# Fitting a minibinder to two helices of a methyltransferase

The surface covered by the binder lay on two helices, one at each end of the target chain, and mixed acidic, basic and hydrophobic side chains. The target was a methylated-DNA--[protein]-cysteine S-methyltransferase from Planctomycetales, or possibly one domain of it, and the binder was an 88-residue helical miniprotein.

Target sequence: MRQLELQQAVDDYFVTGILDWDLDRLDWQGISPFHRQVLLSCAKIPPGDTQTYGKLAATVGSPLAARAVGGAMANNRWPLVIPCHRVVGSNGKLTGYSGEGGVQTKRKLLDMERKLCKST

Starting binder: SMEEEARRIERQMEELMKVQHRLAITHFEYYEMGKLDSPEAKEIKRIHMKHKALLDRMRKALETGELEGFEEEKERLIKEAEELFKAL

Modelled complex:
Amino acid sequence: MRQLELQQAVDDYFVTGILDWDLDRLDWQGISPFHRQVLLSCAKIPPGDTQTYGKLAATVGSPLAARAVGGAMANNRWPLVIPCHRVVGSNGKLTGYSGEGGVQTKRKLLDMERKLCKST
Amino acid sequence: SMEEEARRIERQMEELMKVQHRLAITHFEYYEMGKLDSPEAKEIKRIHMKHKALLDRMRKALETGELEGFEEEKERLIKEAEELFKAL
Repeated sequence: MRQLELQQAVDDYFVTGILDWDLDRLDWQGISPFHRQVLLSCAKIPPGDTQTYGKLAATVGSPLAARAVGGAMANNRWPLVIPCHRVVGSNGKLTGYSGEGGVQTKRKLLDMERKLCKST
Repeated sequence: SMEEEARRIERQMEELMKVQHRLAITHFEYYEMGKLDSPEAKEIKRIHMKHKALLDRMRKALETGELEGFEEEKERLIKEAEELFKAL
């Protein structure tokens, strides 16, 4: 049942641009408190929006830790549920993505979210 | 029994989810073709959302134990989706 429920949420995402999942249901075992903080903050970025690695680092109280934030994004076990594709380099450049297809997938997901989440 | 009725609802949910998954894949294909504004893509989304709504009600029924019959509504939604797929 939980596996089927996650599949439904992913299917809904590809139709609506919105993936609604309770982050407390994720298996956080073995993830450092810092990585967990970063991933939870990443999860708050709305579909179609982006945040830089540096800004995310500042948000979690470690403003000089942009490279370490990149490490957390690279080790994200739950792509889409935790939307690491919404984290971008300074000046908006798309760098690094742990999901299948790399930077091209990241660009496609952002584009899709913007098109699906426009109200008009 | 209550247990038997709950298993029946779970099987019905699995049937709906197979159709919903196909709707999601088809919708994404329309996105890749640049056709999200097409009447077809809009109809796919409309039917997908109807499946989602029924699945949410079925899940809530299992959670609360307030079980009801869903067979007729499930059959209508699956038929509607099948008719859409024939028209694409």

All structures and outcomes here were computed, and none was confirmed by experiment. Each trial mutated the current lead, meaning the best design up to that point, and was judged against it. Target residues are labelled as such, and all others belong to the binder.

## Trial 1

With Q20R + A24R + F28H + H48A, predicted affinity fell sharply. Q20 in helix 1 and H48 in helix 2 had hydrogen-bonded to target D12, A24 had sat against target D11, and F28 against target F14 and M112. The variant could not be placed reliably. Crowding at position 24 or a weaker hydrophobic contact at 28 may have contributed. The starting design remained the current lead.

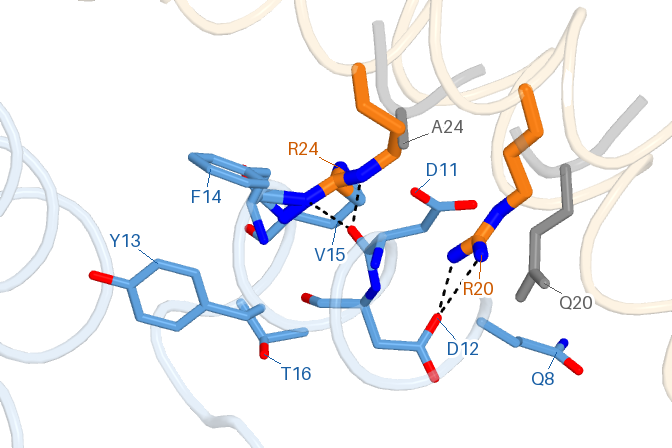
A24R and Q20R near target D11, D12 and V15, with old side chains in gray, new ones in orange and target residues in blue. Only one of the repeated predictions is pictured each time, with dashes for its possible hydrogen bonds; the text follows the consensus of the predictions, so the two can differ.

## Trial 2

F28D + L36V + K45L + R59A was predicted to be very harmful and was discarded. The original residues had spanned the site, from loop residue L36 on target L116 to R59 on target E5 and Q8. No dependable binding mode emerged. Placing a carboxylate beside hydrophobic target F14 and M112 was one plausible cause among several.

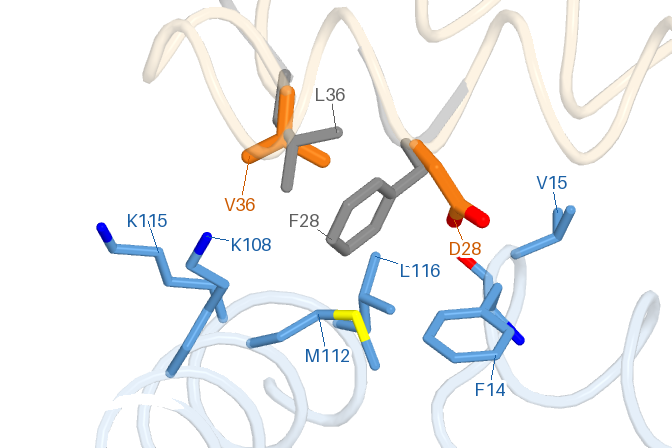
F28D and L36V, laid onto the earlier design's pose, near target F14, M112 and L116.

## Trial 3

Predicted affinity fell with K45F + R59T, both in helix 2, so the current lead stayed. F45 rested on target V15 just as the lysine had. Threonine, much shorter than arginine, only grazed target E5 and lost the hydrogen bond to target Q8. L36 also left target L116, so the variant shed contacts without finding new partners.

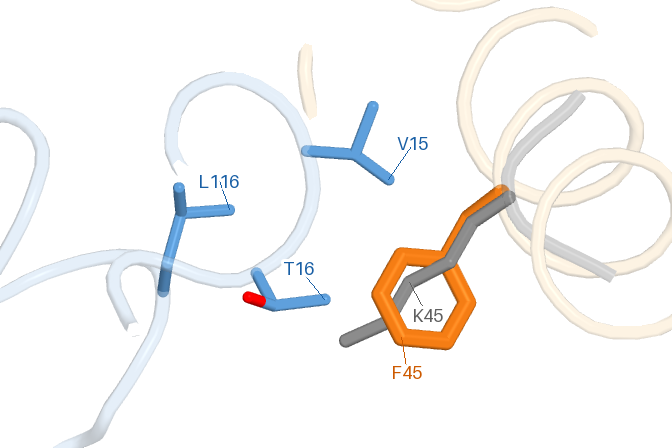
K45F beside target V15, T16 and L116.

## Trial 4

M17F + H27F, in helix 1, was predicted to be harmless but offered no gain and was not kept. F17 held on to target L4 and added target Q8. F27 stayed on target V15 and reached target L116, but could not make histidine's hydrogen bond to the backbone of target F14. With L36 losing target L116, gains and losses may have cancelled.

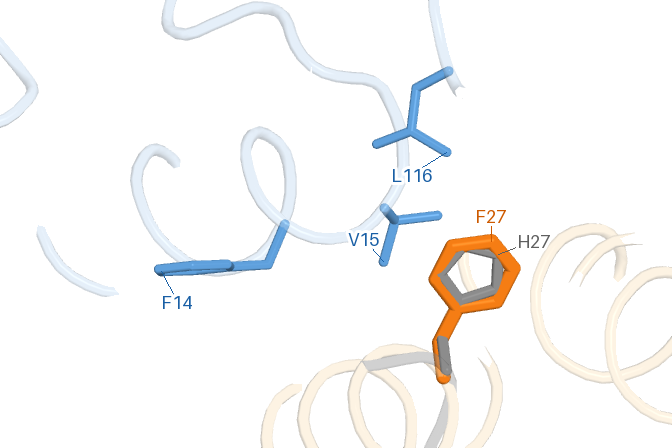
H27F beside target F14, V15 and L116.

## Trial 5

A24S raised predicted affinity and became the current lead. Alanine in helix 1 had simply rested against target D11, whereas serine kept that contact and added a hydrogen bond. A hydroxyl takes little extra room and can donate to an aspartate, which probably explained the benefit of this single mutation.

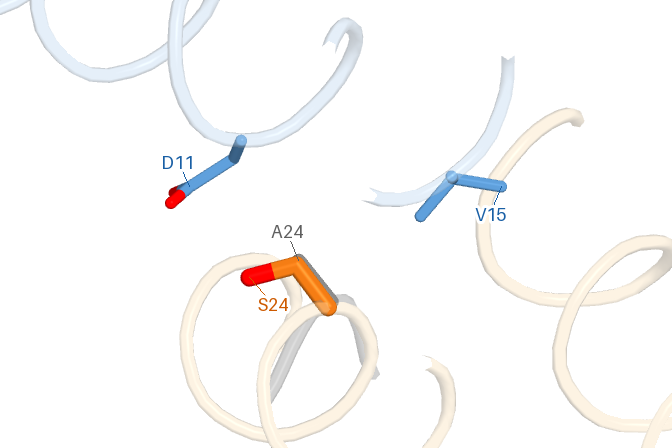
A24S beside target D11 and V15.

## Trial 6

D37F + L62W was predicted to be helpful, and both mutations were carried forward. Loop residue D37 had lacked a steady partner, but phenylalanine lay against target K115, whose long aliphatic stem can support a ring. In helix 2, tryptophan settled onto target M1, which leucine had only brushed. L36 also gained target K115, and D56 hydrogen-bonded to target Q8. The interface grew at both ends, though neither mutation could be credited alone.

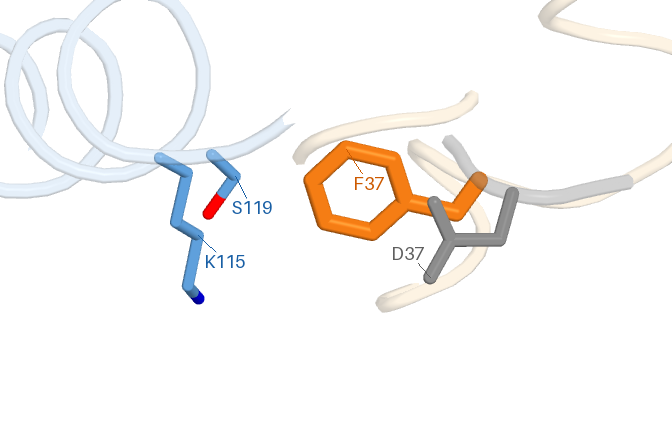
D37F beside target K115 and S119.

## Trial 7

R59Q + W62L brought a steep fall in predicted affinity and was rejected. In the current lead, R59 formed a salt bridge with target E5 and a hydrogen bond to target Q8. Neutral glutamine made neither, and like L62 it only skimmed target M1. L55 and D56 lost target Q8, while M17 replaced E14 on target L4. This end of helix 2 appeared to have loosened.

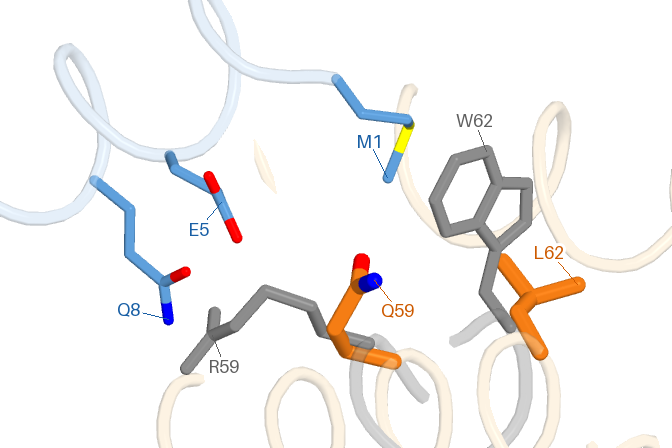
R59Q and W62L near target M1, E5 and Q8.

## Trial 8

F28W + K45M was predicted to be harmful, leaving the current lead unchanged. Tryptophan kept target F14 and M112 and extended to target K108 and L109, while Y31 gained contact with target K108. Methionine still touched target V15. These contacts did not explain the decline, although the pair did remove a positive charge at position 45.

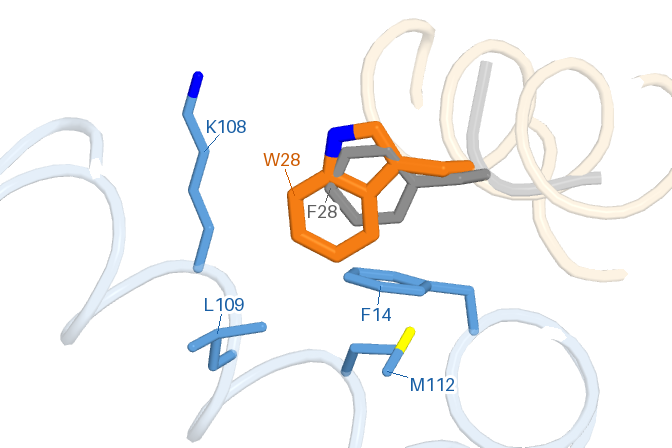
F28W among target F14, K108, L109 and M112.

## Trial 9

Predicted affinity dropped heavily with E10Q + Q20E + H48R + L55F, which was set aside. E10 and Q20 had been marginal contacts in the current lead, but H48 had lain against target D11 and V15 and hydrogen-bonded to target D12. L55 had touched target Q8. The variant's position was too uncertain to interpret, though E20 would have brought negative charge near target D11 and D12.

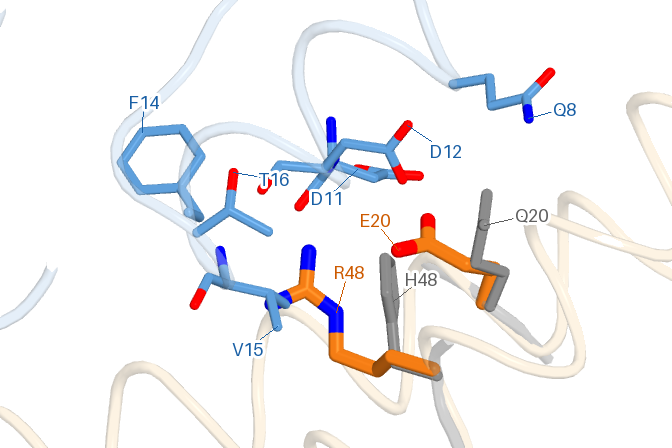
H48R and Q20E, laid onto the earlier design's pose, near target D11, D12 and V15.

## Trial 10

L36K + W62L was predicted to be severely harmful and went no further. L36 had nestled against target K115 and L116, and W62 against target M1. The variant had no trustworthy pose. A lysine facing target K115 could have been repelled, and the smaller leucine may have weakened the opposite end of the interface.

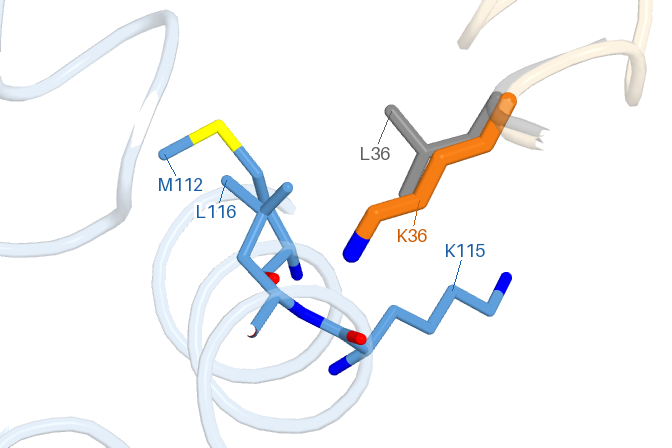
L36K, laid onto the earlier design's pose, near target M112, K115 and L116.

## Trial 11

D56N + E63P, in helix 2, lowered predicted affinity and was not adopted. Asparagine preserved the hydrogen bond to target Q8, and proline removed a negative charge close to target E5, which looked favorable. However, E14 lost target L4. Proline cannot donate a backbone hydrogen bond, so it may have disturbed the helix next to W62.

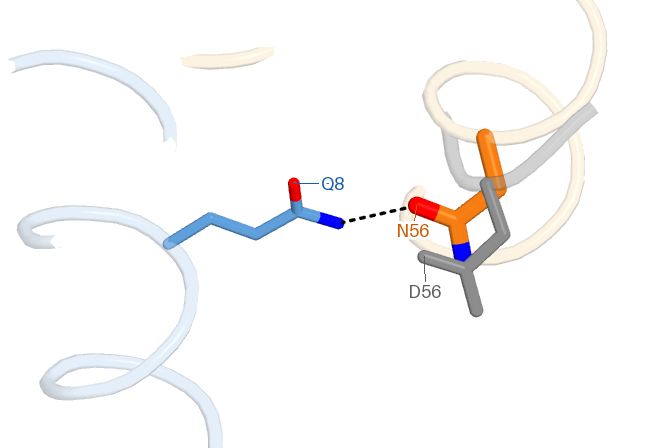
D56N beside target Q8.

## Trial 12

E32T alone made predicted affinity fall dramatically, and the current lead stood. This helix 1 glutamate had formed a salt bridge with target K108. Threonine is shorter, uncharged and less suited to helices, and the variant could not be docked with confidence. The result suggested that this charge pair was an important anchor.

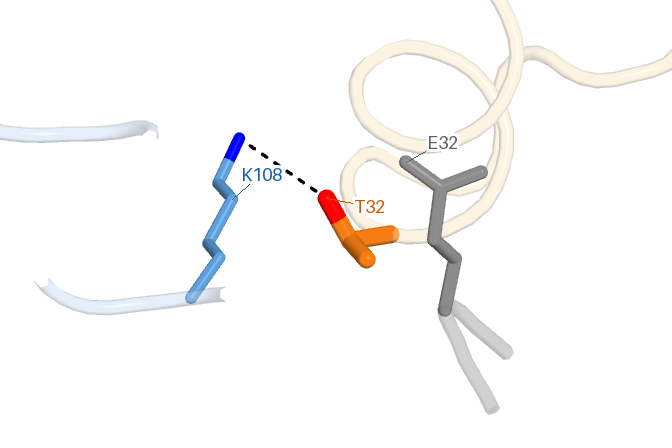
E32T beside target K108.

## Trial 13

K52F was predicted to be harmful and was dropped. Lysine in helix 2 had lain along target D12 and formed a salt bridge with it. Phenylalanine touched target D12 and Q8 and made a backbone hydrogen bond with the latter. Q20 gained target D11, but L55 and D56 lost target Q8. Ring contacts seemed a poor substitute for a matching charge.

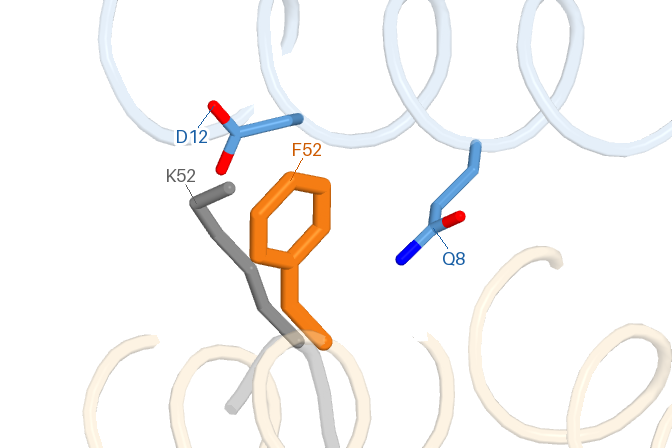
K52F beside target Q8 and D12.

## Trial 14

Predicted affinity fell with R59Y + W62V, so neither was retained. Tyrosine touched target M1 and hydrogen-bonded to target E5, but lacked arginine's salt bridge and its bond to target Q8. Valine still reached target M1, M17 gained target L4, and E63 no longer sat close to target E5. Those compensations apparently did not make up for losing the charge and the large indole ring.

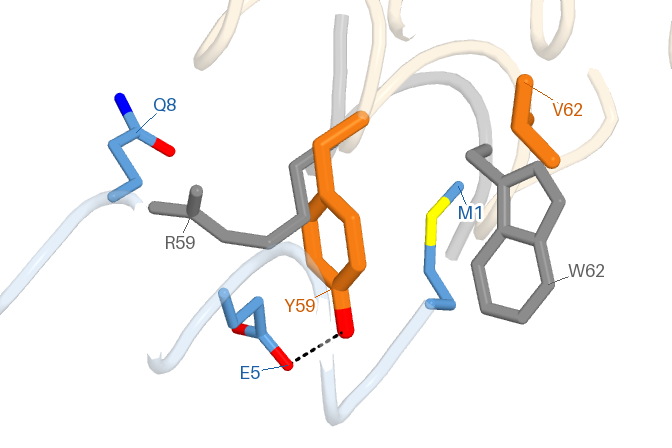
R59Y and W62V near target M1, E5 and Q8.

## Trial 15

Y31N + H48F + K52L + W62L was predicted to be strongly harmful and was abandoned. Y31 in helix 1 had touched target M112 and hydrogen-bonded to target D111 and the backbone of target K108, a reach asparagine was unlikely to match. F48 and L52 lacked the polar groups that had engaged target D12, and L62 offered target M1 less surface. With no credible pose, the causes could not be separated.

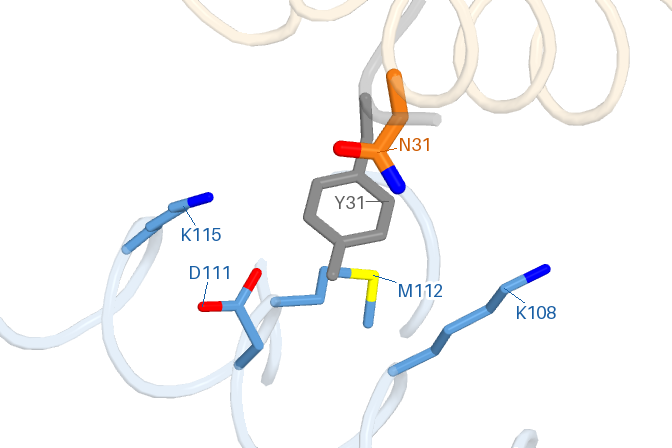
Y31N, laid onto the earlier design's pose, near target K108, D111 and M112.

## Trial 16

With I25K + F28W + H48Y + A53V, predicted affinity rose, and the variant became the current lead. Positions 25 and 53 had no steady target contact before or after. W28 again added target K108 and L109. Y48 kept target D11 and V15, lay against target D12, and hydrogen-bonded to its backbone as well as its side chain. S24 switched its hydrogen bond to the backbone of target D11, M17 and Y31 gained contacts, and L55 and D56 lost target Q8.

The larger aromatics were plausible contributors, but no mutation was isolated. F28W had also appeared in the less successful trial 8, so its value may have depended on the accompanying changes.

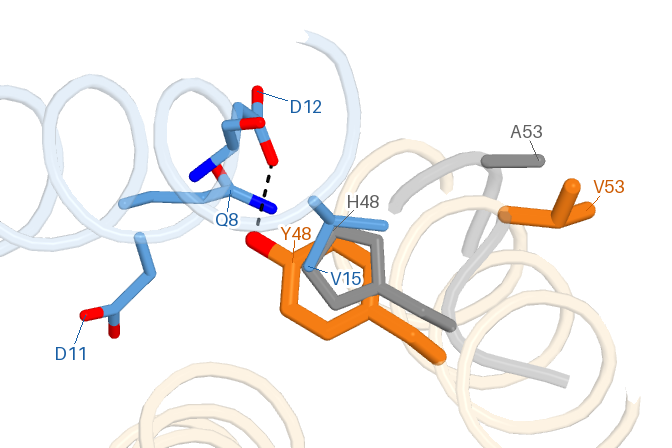
H48Y and A53V with target Q8, D11, D12 and V15.

## The final design and what the target favored

The best design overall came from trial 16 and carried A24S + I25K + F28W + D37F + H48Y + A53V + L62W. Its interface was confidently modelled, and its predicted affinity was far above that of the start.

Final binder: SMEEEARRIERQMEELMKVQHRLSKTHWEYYEMGKLFSPEAKEIKRIYMKHKVLLDRMRKAWETGELEGFEEEKERLIKEAEELFKAL

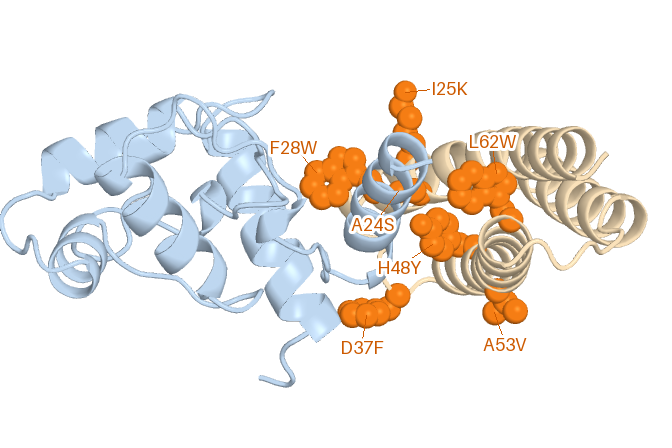
The final complex, with the target in pale blue, the binder in pale orange and side chains that differ from the start as orange spheres.

The predictions favored complementary charges: E32 against target K108 and K52 against target D12, each tested alone, and R59 against target E5, tested only in combinations. Near target D11 and D12 they favored hydrogen-bonding side chains, with a small serine at 24 and a tyrosine at 48, alongside the untested H21. Y31 supplied both a ring and a hydroxyl near target D111 and M112.

Hydrophobic bulk was favored at the ends of the site, on evidence from combined mutations: an aromatic at 28 against target F14 and M112, L36 and F37 around target K115 and L116, and W62 on target M1.

The predictions argued most clearly against giving up the salt bridges. More tentatively, they argued against shrinking W62, replacing K45 with a hydrophobic residue, putting charge at 28 or 36, or introducing proline into helix 2.